Side-chain swaps in a nanobody against an archaeal Toprim domain protein

An arginine projects from a helix in the middle of the site, with basic residues to one side and leucines to the other. It belongs to a Toprim domain-containing protein from Candidatus Bathyarchaeota archaeon, here the target of a nanobody. None of these binders has been made or assayed, and all structures and binding effects are predictions.

Target sequence: MNLKRDREQAIAELSLLLREAEETVDTVLVEGARDVEALKSLGYRGQIEVISRHEAHTTLAEKVAERGGTVLILSDFDREGKRINREMLLLLESMGVRVEADMRRRIGRLMATLGTRAVEDLDNIAGI

Starting nanobody: EVQLVESGGGLVQAGGSLRLSCVASGIDVGFDELAWYRQPPGNERDWVATIILRQKEYADSVKGRFTVSRDNAKNTLYLQMNSLEPEDTATYYCWDDDDEIWGQGTLVTVSS

Computed backbone of the complex, before any changes:
Amino acid sequence: MNLKRDREQAIAELSLLLREAEETVDTVLVEGARDVEALKSLGYRGQIEVISRHEAHTTLAEKVAERGGTVLILSDFDREGKRINREMLLLLESMGVRVEADMRRRIGRLMATLGTRAVEDLDNIAGI
Amino acid sequence: EVQLVESGGGLVQAGGSLRLSCVASGIDVGFDELAWYRQPPGNERDWVATIILRQKEYADSVKGRFTVSRDNAKNTLYLQMNSLEPEDTATYYCWDDDDEIWGQGTLVTVSS
């Protein structure tokens, strides 16, 4: 009973956070195309950019900085994804870009409740 | 090997202050994402504060009363706790998010 309700509540809260992101964040960064599809399946309609393995992070950060606004980094919550988050955070802030680190932390806590560290899993877990 | 050692806990009267320390080895306190959590008696661990690079975030229950900071030269994370309340009674833990390592904790008891 409580575990199933906790999962449903976490999915609802995640959806609300993504709607908040549409109003407060100008660009979301993810690790790959499957992450893009997962966020779109959850209803996110804002701008999403992929952190390409074949592009220097400085080049991506420069493109994002030219666009301006506030950035949410949604690399995965495993060790590699956390390293990517810190690297992009450092680069973007050094270029004067505002990064929404608290929203990433809140999403990560909800994902932990849902039993995943991978953004691409979110559509499957939510039953979409 | 990564180790986190908390200290500075103790008994304090309501309205008082304490400063907790977390001395780290095997990591770079200036780079890693670090956090404080607390576990009240008989309850689960609750998030208190996080520091990553220049950003600091706090749980609503401690905003304005607690401040997280670090001293990179000493490789030490701090939690300054002011205006303490009995509800702040807990074992406080340092957490390295990158390596997912806990310290052993330091007990804070706030009496009325």

Numbering is sequential along each chain and follows no antibody scheme. In the starting model, the binder's Phe31, in CDR1, rests on that arginine, Arg86. The acidic CDR3 stretch from Asp97 to Glu100 pairs with the target's Arg79, Lys82, Arg86 and Arg117, while CDR2 covers its Leu89, Leu90 and Glu93. Each candidate is built from and compared with the template, the best design so far.

Taken on its own, I52H is predicted to disfavor binding. The binder's Ile52, in CDR2, lies against the target's Arg86 and Leu89, whereas the histidine variant cannot be placed reliably. A polar ring probably fits this surface less well than a branched aliphatic chain.

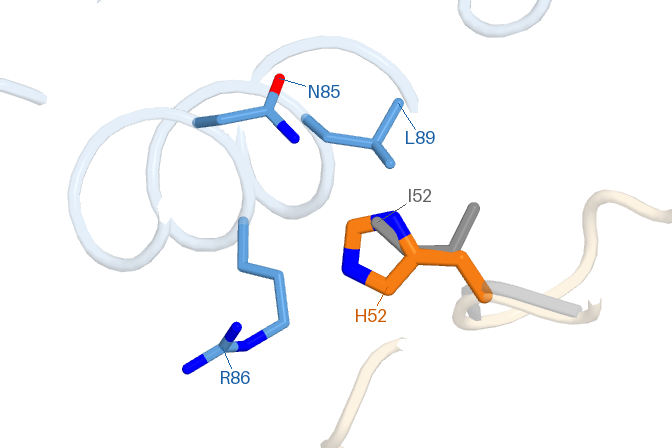
I52H, overlaid on the template's pose near Asn85, Arg86 and Leu89, with the old side chain gray, the new one orange and target residues blue. Each close-up shows one of several predicted models, with close polar atoms joined by dashes; only those that persist from model to model count as bonds in the text.

Versus the template, F31L/D98N is predicted to be an equally good binder. Leu31 only grazes the target's Arg86, and Asn98 gives up the aspartate's salt bridge to it. The binder's Asp32 pairs with that arginine instead, which may compensate.

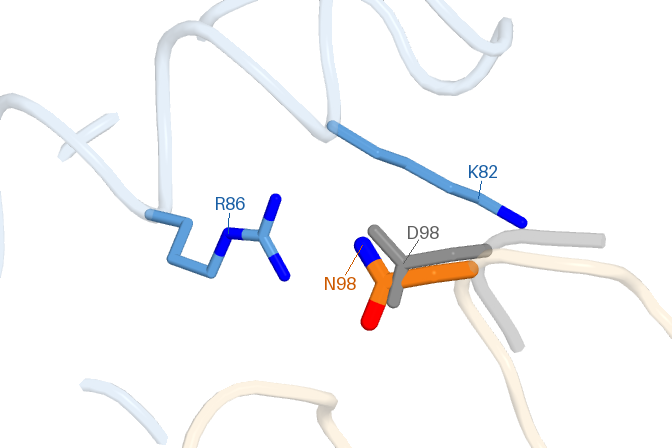
D98N beside the target's Lys82 and Arg86.

With I52D/D99Y in place, predicted binding is weaker than for the template. One swap puts a charge where Ile52 meets the target's Leu89, and the other removes the acid paired with its Arg79. No dependable complex emerges, and either swap could be responsible.

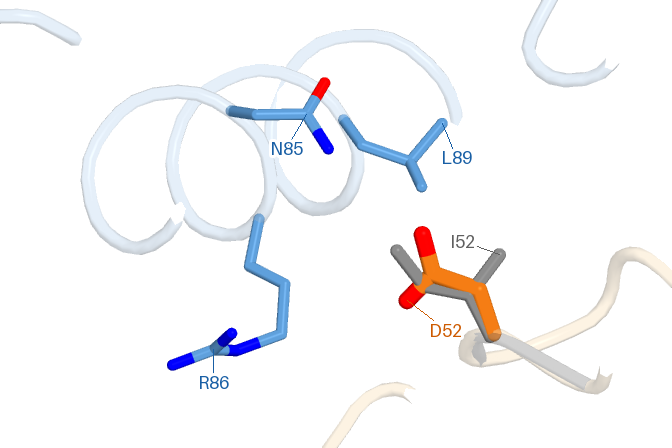
I52D, overlaid on the template's pose near the target's Asn85, Arg86 and Leu89.

F31L/E100M reduces modelled binding. The pose becomes uncertain once the ring on the target's Arg86 and the acid bridging its Lys82 and Arg117 are both replaced. Since Leu31 was tolerated in an earlier pair, suspicion falls on the uncharged Met100, although this candidate does not isolate it.

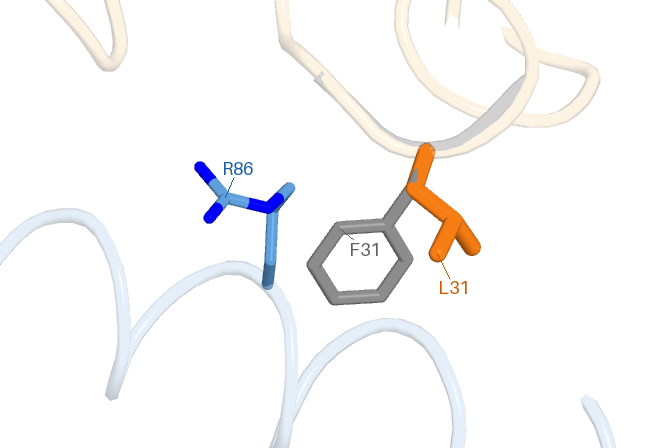
F31L, overlaid on the template's pose near the target's Arg86.

By itself, F31N appears binding-neutral in the model. Asparagine hardly reaches the target's Arg86, on which phenylalanine rested, so the ring's packing seems to contribute little in this template.

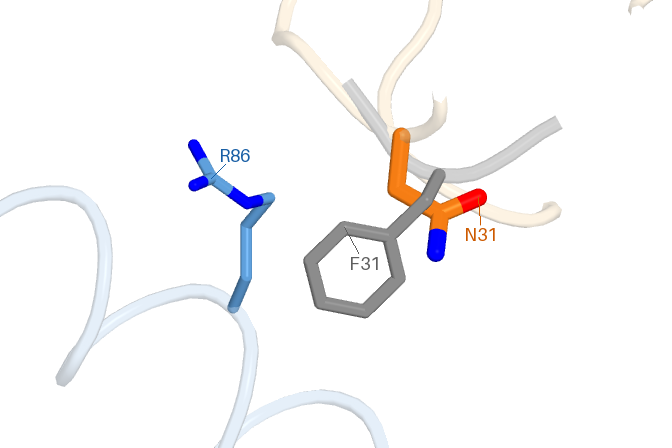
F31N beside the target's Arg86.

Against the template, E100S is predicted to be the weaker binder. Serine has neither the length nor the charge to replace the glutamate's salt bridges with the target's Lys82 and Arg117, and the binding mode becomes doubtful. This single swap suggests that the acid helps anchor CDR3.

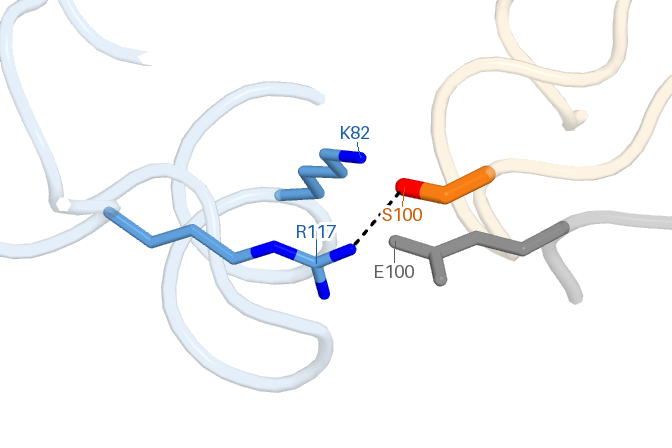
E100S with the target's Lys82 and Arg117.

With D99E, computed binding is about the same as for the template. The longer acid keeps the salt bridge to the target's Arg79, plausibly because both side chains are flexible. The binder's Gln55 also gains packing against the target's Glu93, without evident benefit.

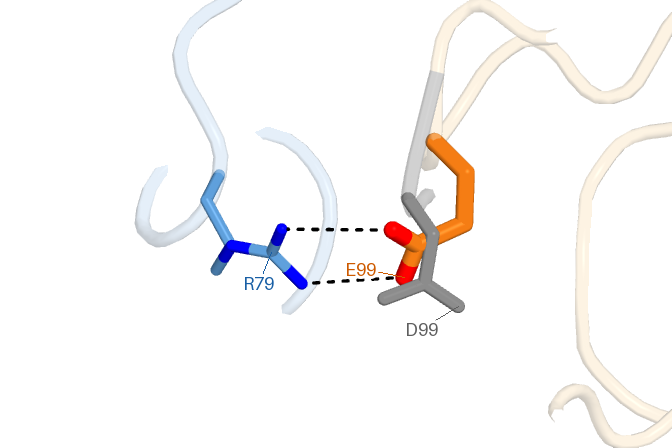
D99E beside the target's Arg79.

The predicted effect of L53V/R54E is to reduce binding. Valine shortens the CDR2 side chain covering the target's Leu89 and Leu90, and glutamate puts a like charge where Arg54 paired with its Glu93. Lost packing and repulsion are both plausible causes, but the pose is too uncertain to distinguish them.

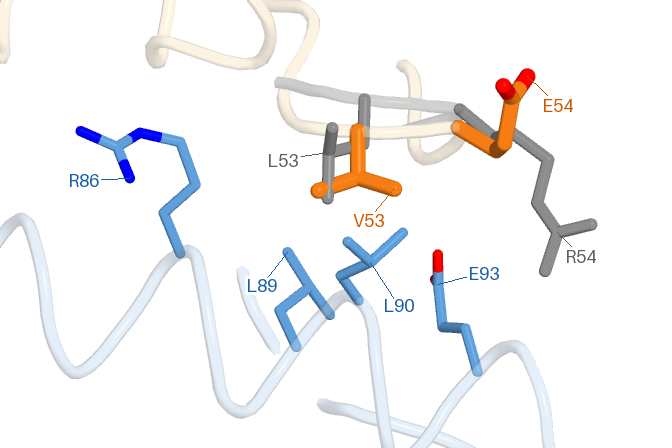
L53V/R54E with the target's Arg86, Leu89, Leu90 and Glu93.

Alone, E33D is predicted to be binding-neutral. The CDR1 glutamate only brushes the target's Arg86, whereas aspartate forms a salt bridge with it, and the binder's Leu53 and Gln55 gain packing on Arg86 and Leu89, respectively. However, the binder's Glu100 loses its bridge to Lys82, so gains and losses may cancel.

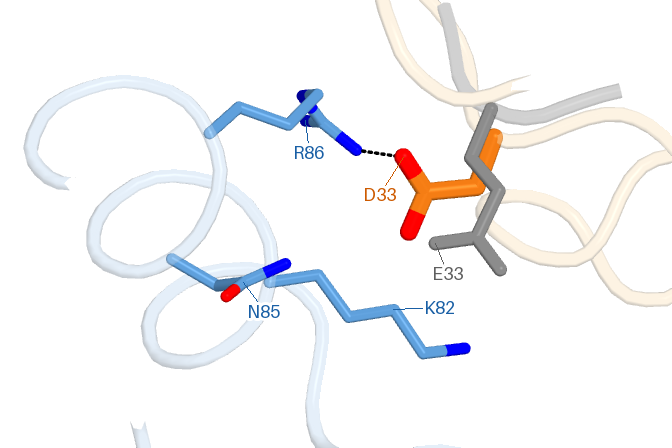
E33D near the target's Lys82, Asn85 and Arg86.

Compared with the template, L53I is probably the stronger binder, according to the model. Both isomers sit against the target's Leu89 and Leu90, so the contacts do not explain the gain, though branching nearer the backbone might improve the fit. Ile53 is carried into the template.

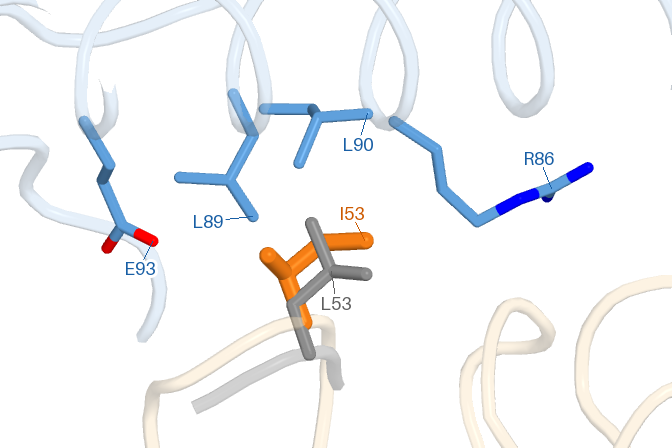
L53I with the target's Arg86, Leu89, Leu90 and Glu93.

With T50R/D99L, predicted binding is far weaker than for the template. Thr50, in CDR2, lies at the edge of contact with the target's Arg105, so an arginine there could be repelled, while Leu99 cannot keep the salt bridge to its Arg79. No credible pose results, and the swaps' effects cannot be separated.

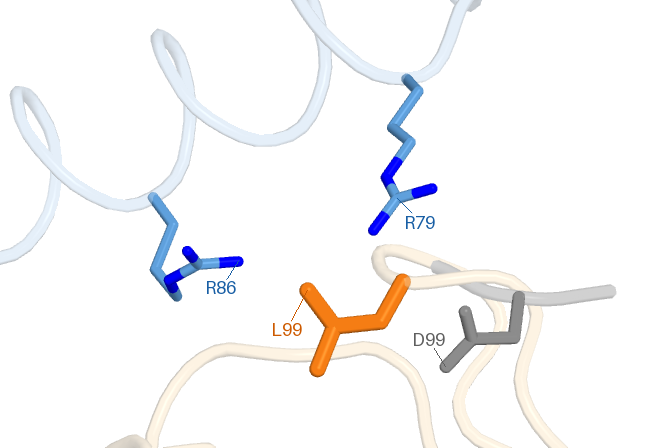
D99L near the target's Arg79 and Arg86.

D32L/E100H sharply reduces computed binding. Asp32 makes only marginal contact with the target's Arg86, Glu100 bridges its Lys82 and Arg117, and without these acids the nanobody has no well-defined placement. Losing Glu100 fits the earlier serine result, but Leu32 may add to the cost.

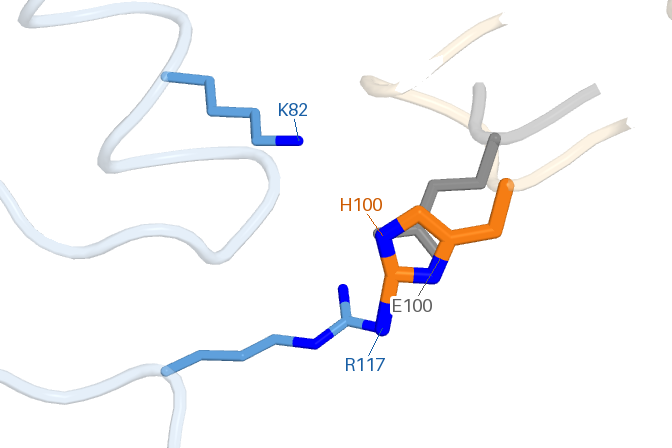
E100H with the target's Lys82 and Arg117.

On its own, F31Y appears neutral for predicted binding. Tyrosine preserves the packing on the target's Arg86 and adds a hydrogen bond to it involving the backbone, while the binder's Ile53 loses its packing on Leu90. Position 31 again seems permissive.

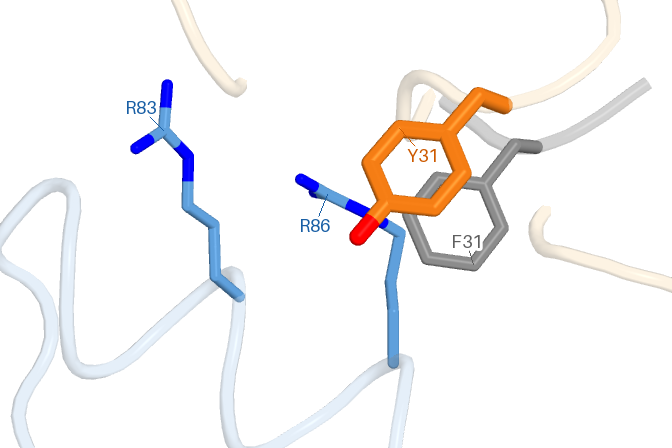
F31Y near the target's Arg83 and Arg86.

Versus the template, I53N/R54L is expected to be much the weaker binder. Asparagine brings a polar amide to the target's Leu89 and Leu90, and leucine replaces an arginine that, in this template, scarcely contacts its Glu93. The pose is unreliable. Lost hydrophobic packing is a reasonable explanation, though neither swap is tried alone.

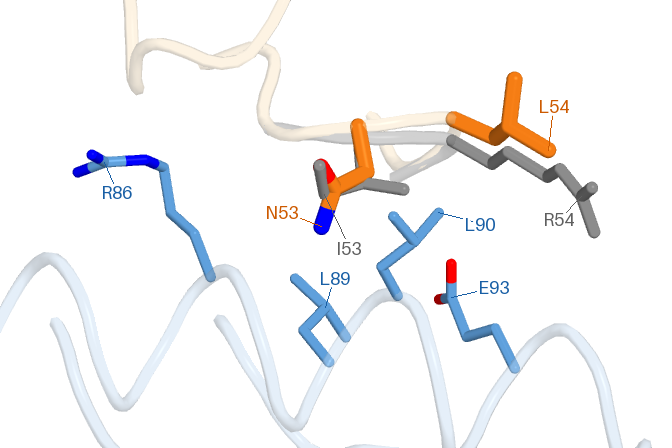
I53N/R54L, overlaid on the template's pose near the target's Arg86, Leu89, Leu90 and Glu93.

With D32Y/D98E in place, modelled binding is stronger than for the template. Where Asp32 skirted the target's Arg86, tyrosine packs against it and forms a hydrogen bond. Glu98 keeps the salt bridge to Arg86 and also lies along Lys82, Arg83 and Arg86, whose long aliphatic stems offer surface as well as charge. Elsewhere, the binder's Phe31 reaches Leu90 and its Gln55 hydrogen-bonds to the backbone of Ala101. The swaps share the credit, and both enter the template.

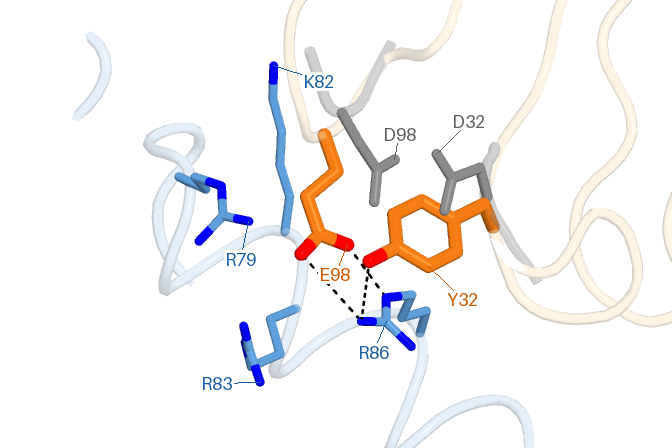
D32Y/D98E with the target's Arg79, Lys82, Arg83 and Arg86.

E57L greatly improves predicted binding. The CDR2 glutamate presses against the target's Asp102, placing like charges together, whereas leucine packs on both Ala101 and Asp102. Relief of repulsion and added nonpolar contact probably outweigh the loss of the hydrogen bond from the binder's Gln55 to Ala101. Leu57 joins the template.

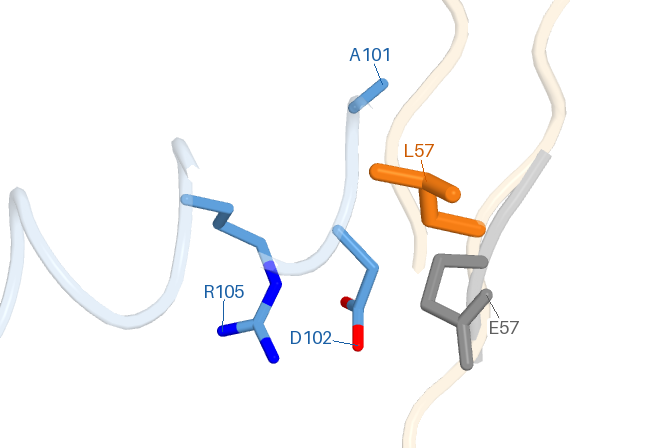
E57L near the target's Ala101, Asp102 and Arg105.

Taken together, I53R/L57R is predicted to disfavor binding strongly. Arg53 still lies on the target's Leu89 and Leu90 and adds a salt bridge to Glu93, while Arg57 pairs with Asp102 but leaves Ala101. Meanwhile, the binder's Arg54 and Gln55 lose their hydrogen bonds to Glu93, and its Ile52 comes away from Arg86. The new ion pairs apparently cannot repay this disruption, whichever swap causes it.

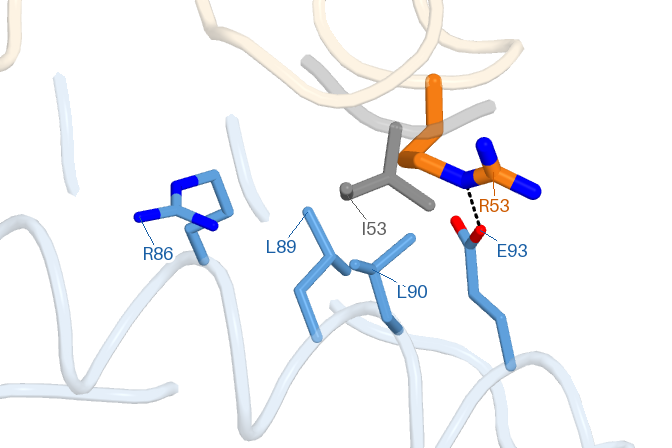
I53R with the target's Arg86, Leu89, Leu90 and Glu93.

Against the template, Q55R/D99E is predicted to be the weaker binder. Arg55 trades the glutamine's hydrogen bond with the target's Glu93 for a salt bridge and keeps the bond to the Val99 backbone, but no longer packs on Ala101. Glu99 retains Arg79, which the binder's Glu98 now also pairs with. Contacts are lost between the binder's Phe31, Arg54 and Glu98 and the target's Leu90, Glu93 and Arg83, respectively. Because D99E alone was neutral in an earlier template, Q55R is the likelier cause.

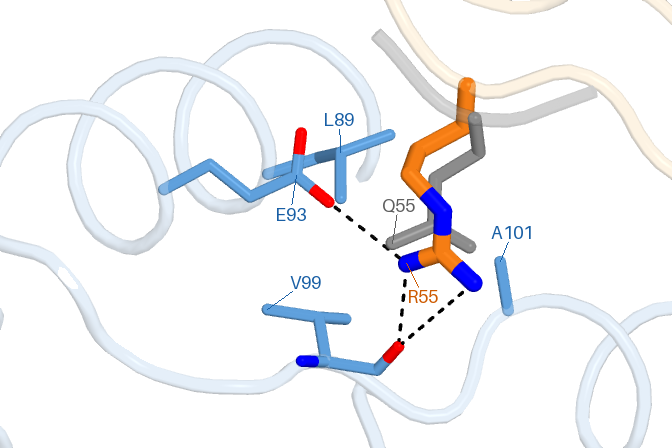
Q55R with the target's Leu89, Glu93, Val99 and Ala101.

With I52P, computed binding is far weaker than for the template, and no trustworthy pose remains. Proline lacks the isoleucine's reach toward the target's Arg86 and Leu89 and may distort the CDR2 backbone. Together with the histidine and aspartate variants, this suggests a need for a well-fitting aliphatic side chain.

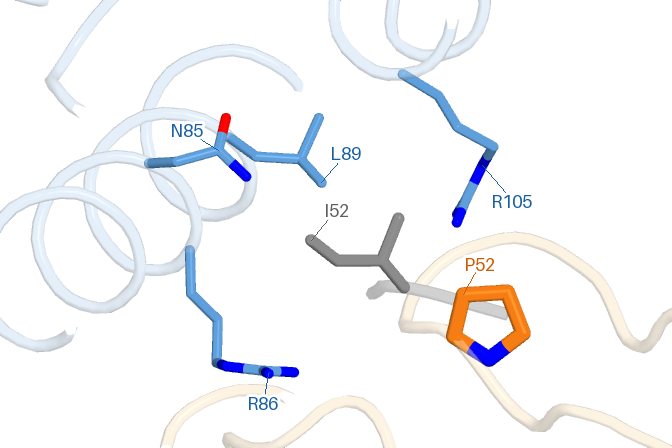
I52P near the target's Asn85, Arg86, Leu89 and Arg105.

The best design overall carries D32Y/L53I/E57L/D98E. It is predicted to bind far better than the starting nanobody, and its interface is modelled with confidence.

Final nanobody: EVQLVESGGGLVQAGGSLRLSCVASGIDVGFYELAWYRQPPGNERDWVATIIIRQKLYADSVKGRFTVSRDNAKNTLYLQMNSLEPEDTATYYCWDDEDEIWGQGTLVTVSS

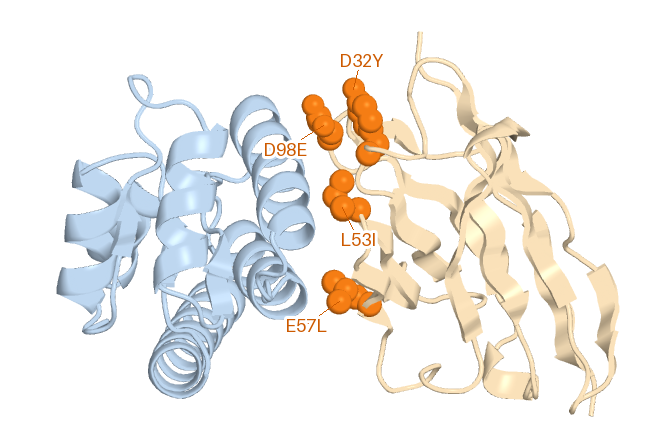
The final complex, with the target pale blue, the binder pale orange and side chains that differ from the start as orange spheres.

The predictions favor a binder that divides its chemistry between the basic and nonpolar parts of this site. On the basic side, acids at binder positions 97 to 100 meet the target's Arg79, Lys82, Arg86 and Arg117. Glu100 has the clearest support, either acid serves at 99, and Asp97 is never varied. Glu98 is favored jointly with Tyr32, the pair adding packing around Arg86, while position 31 tolerates varied side chains.

In CDR2, the predictions favor isoleucines at 52 and 53 over the target's Leu89 and Leu90, glutamine at 55 to bond with its Glu93 and Val99 backbone, and leucine at 57 against its Ala101 and Asp102. The binder's Arg54 and framework Trp47 remain on Glu93 and Arg105, respectively, though neither is tested alone. The models argue against an acid facing Asp102, an uncharged residue at 100, and polar residues or proline at 52. They also discourage adding arginines to CDR2, since every candidate that does so is predicted to bind more weakly, even where new salt bridges form.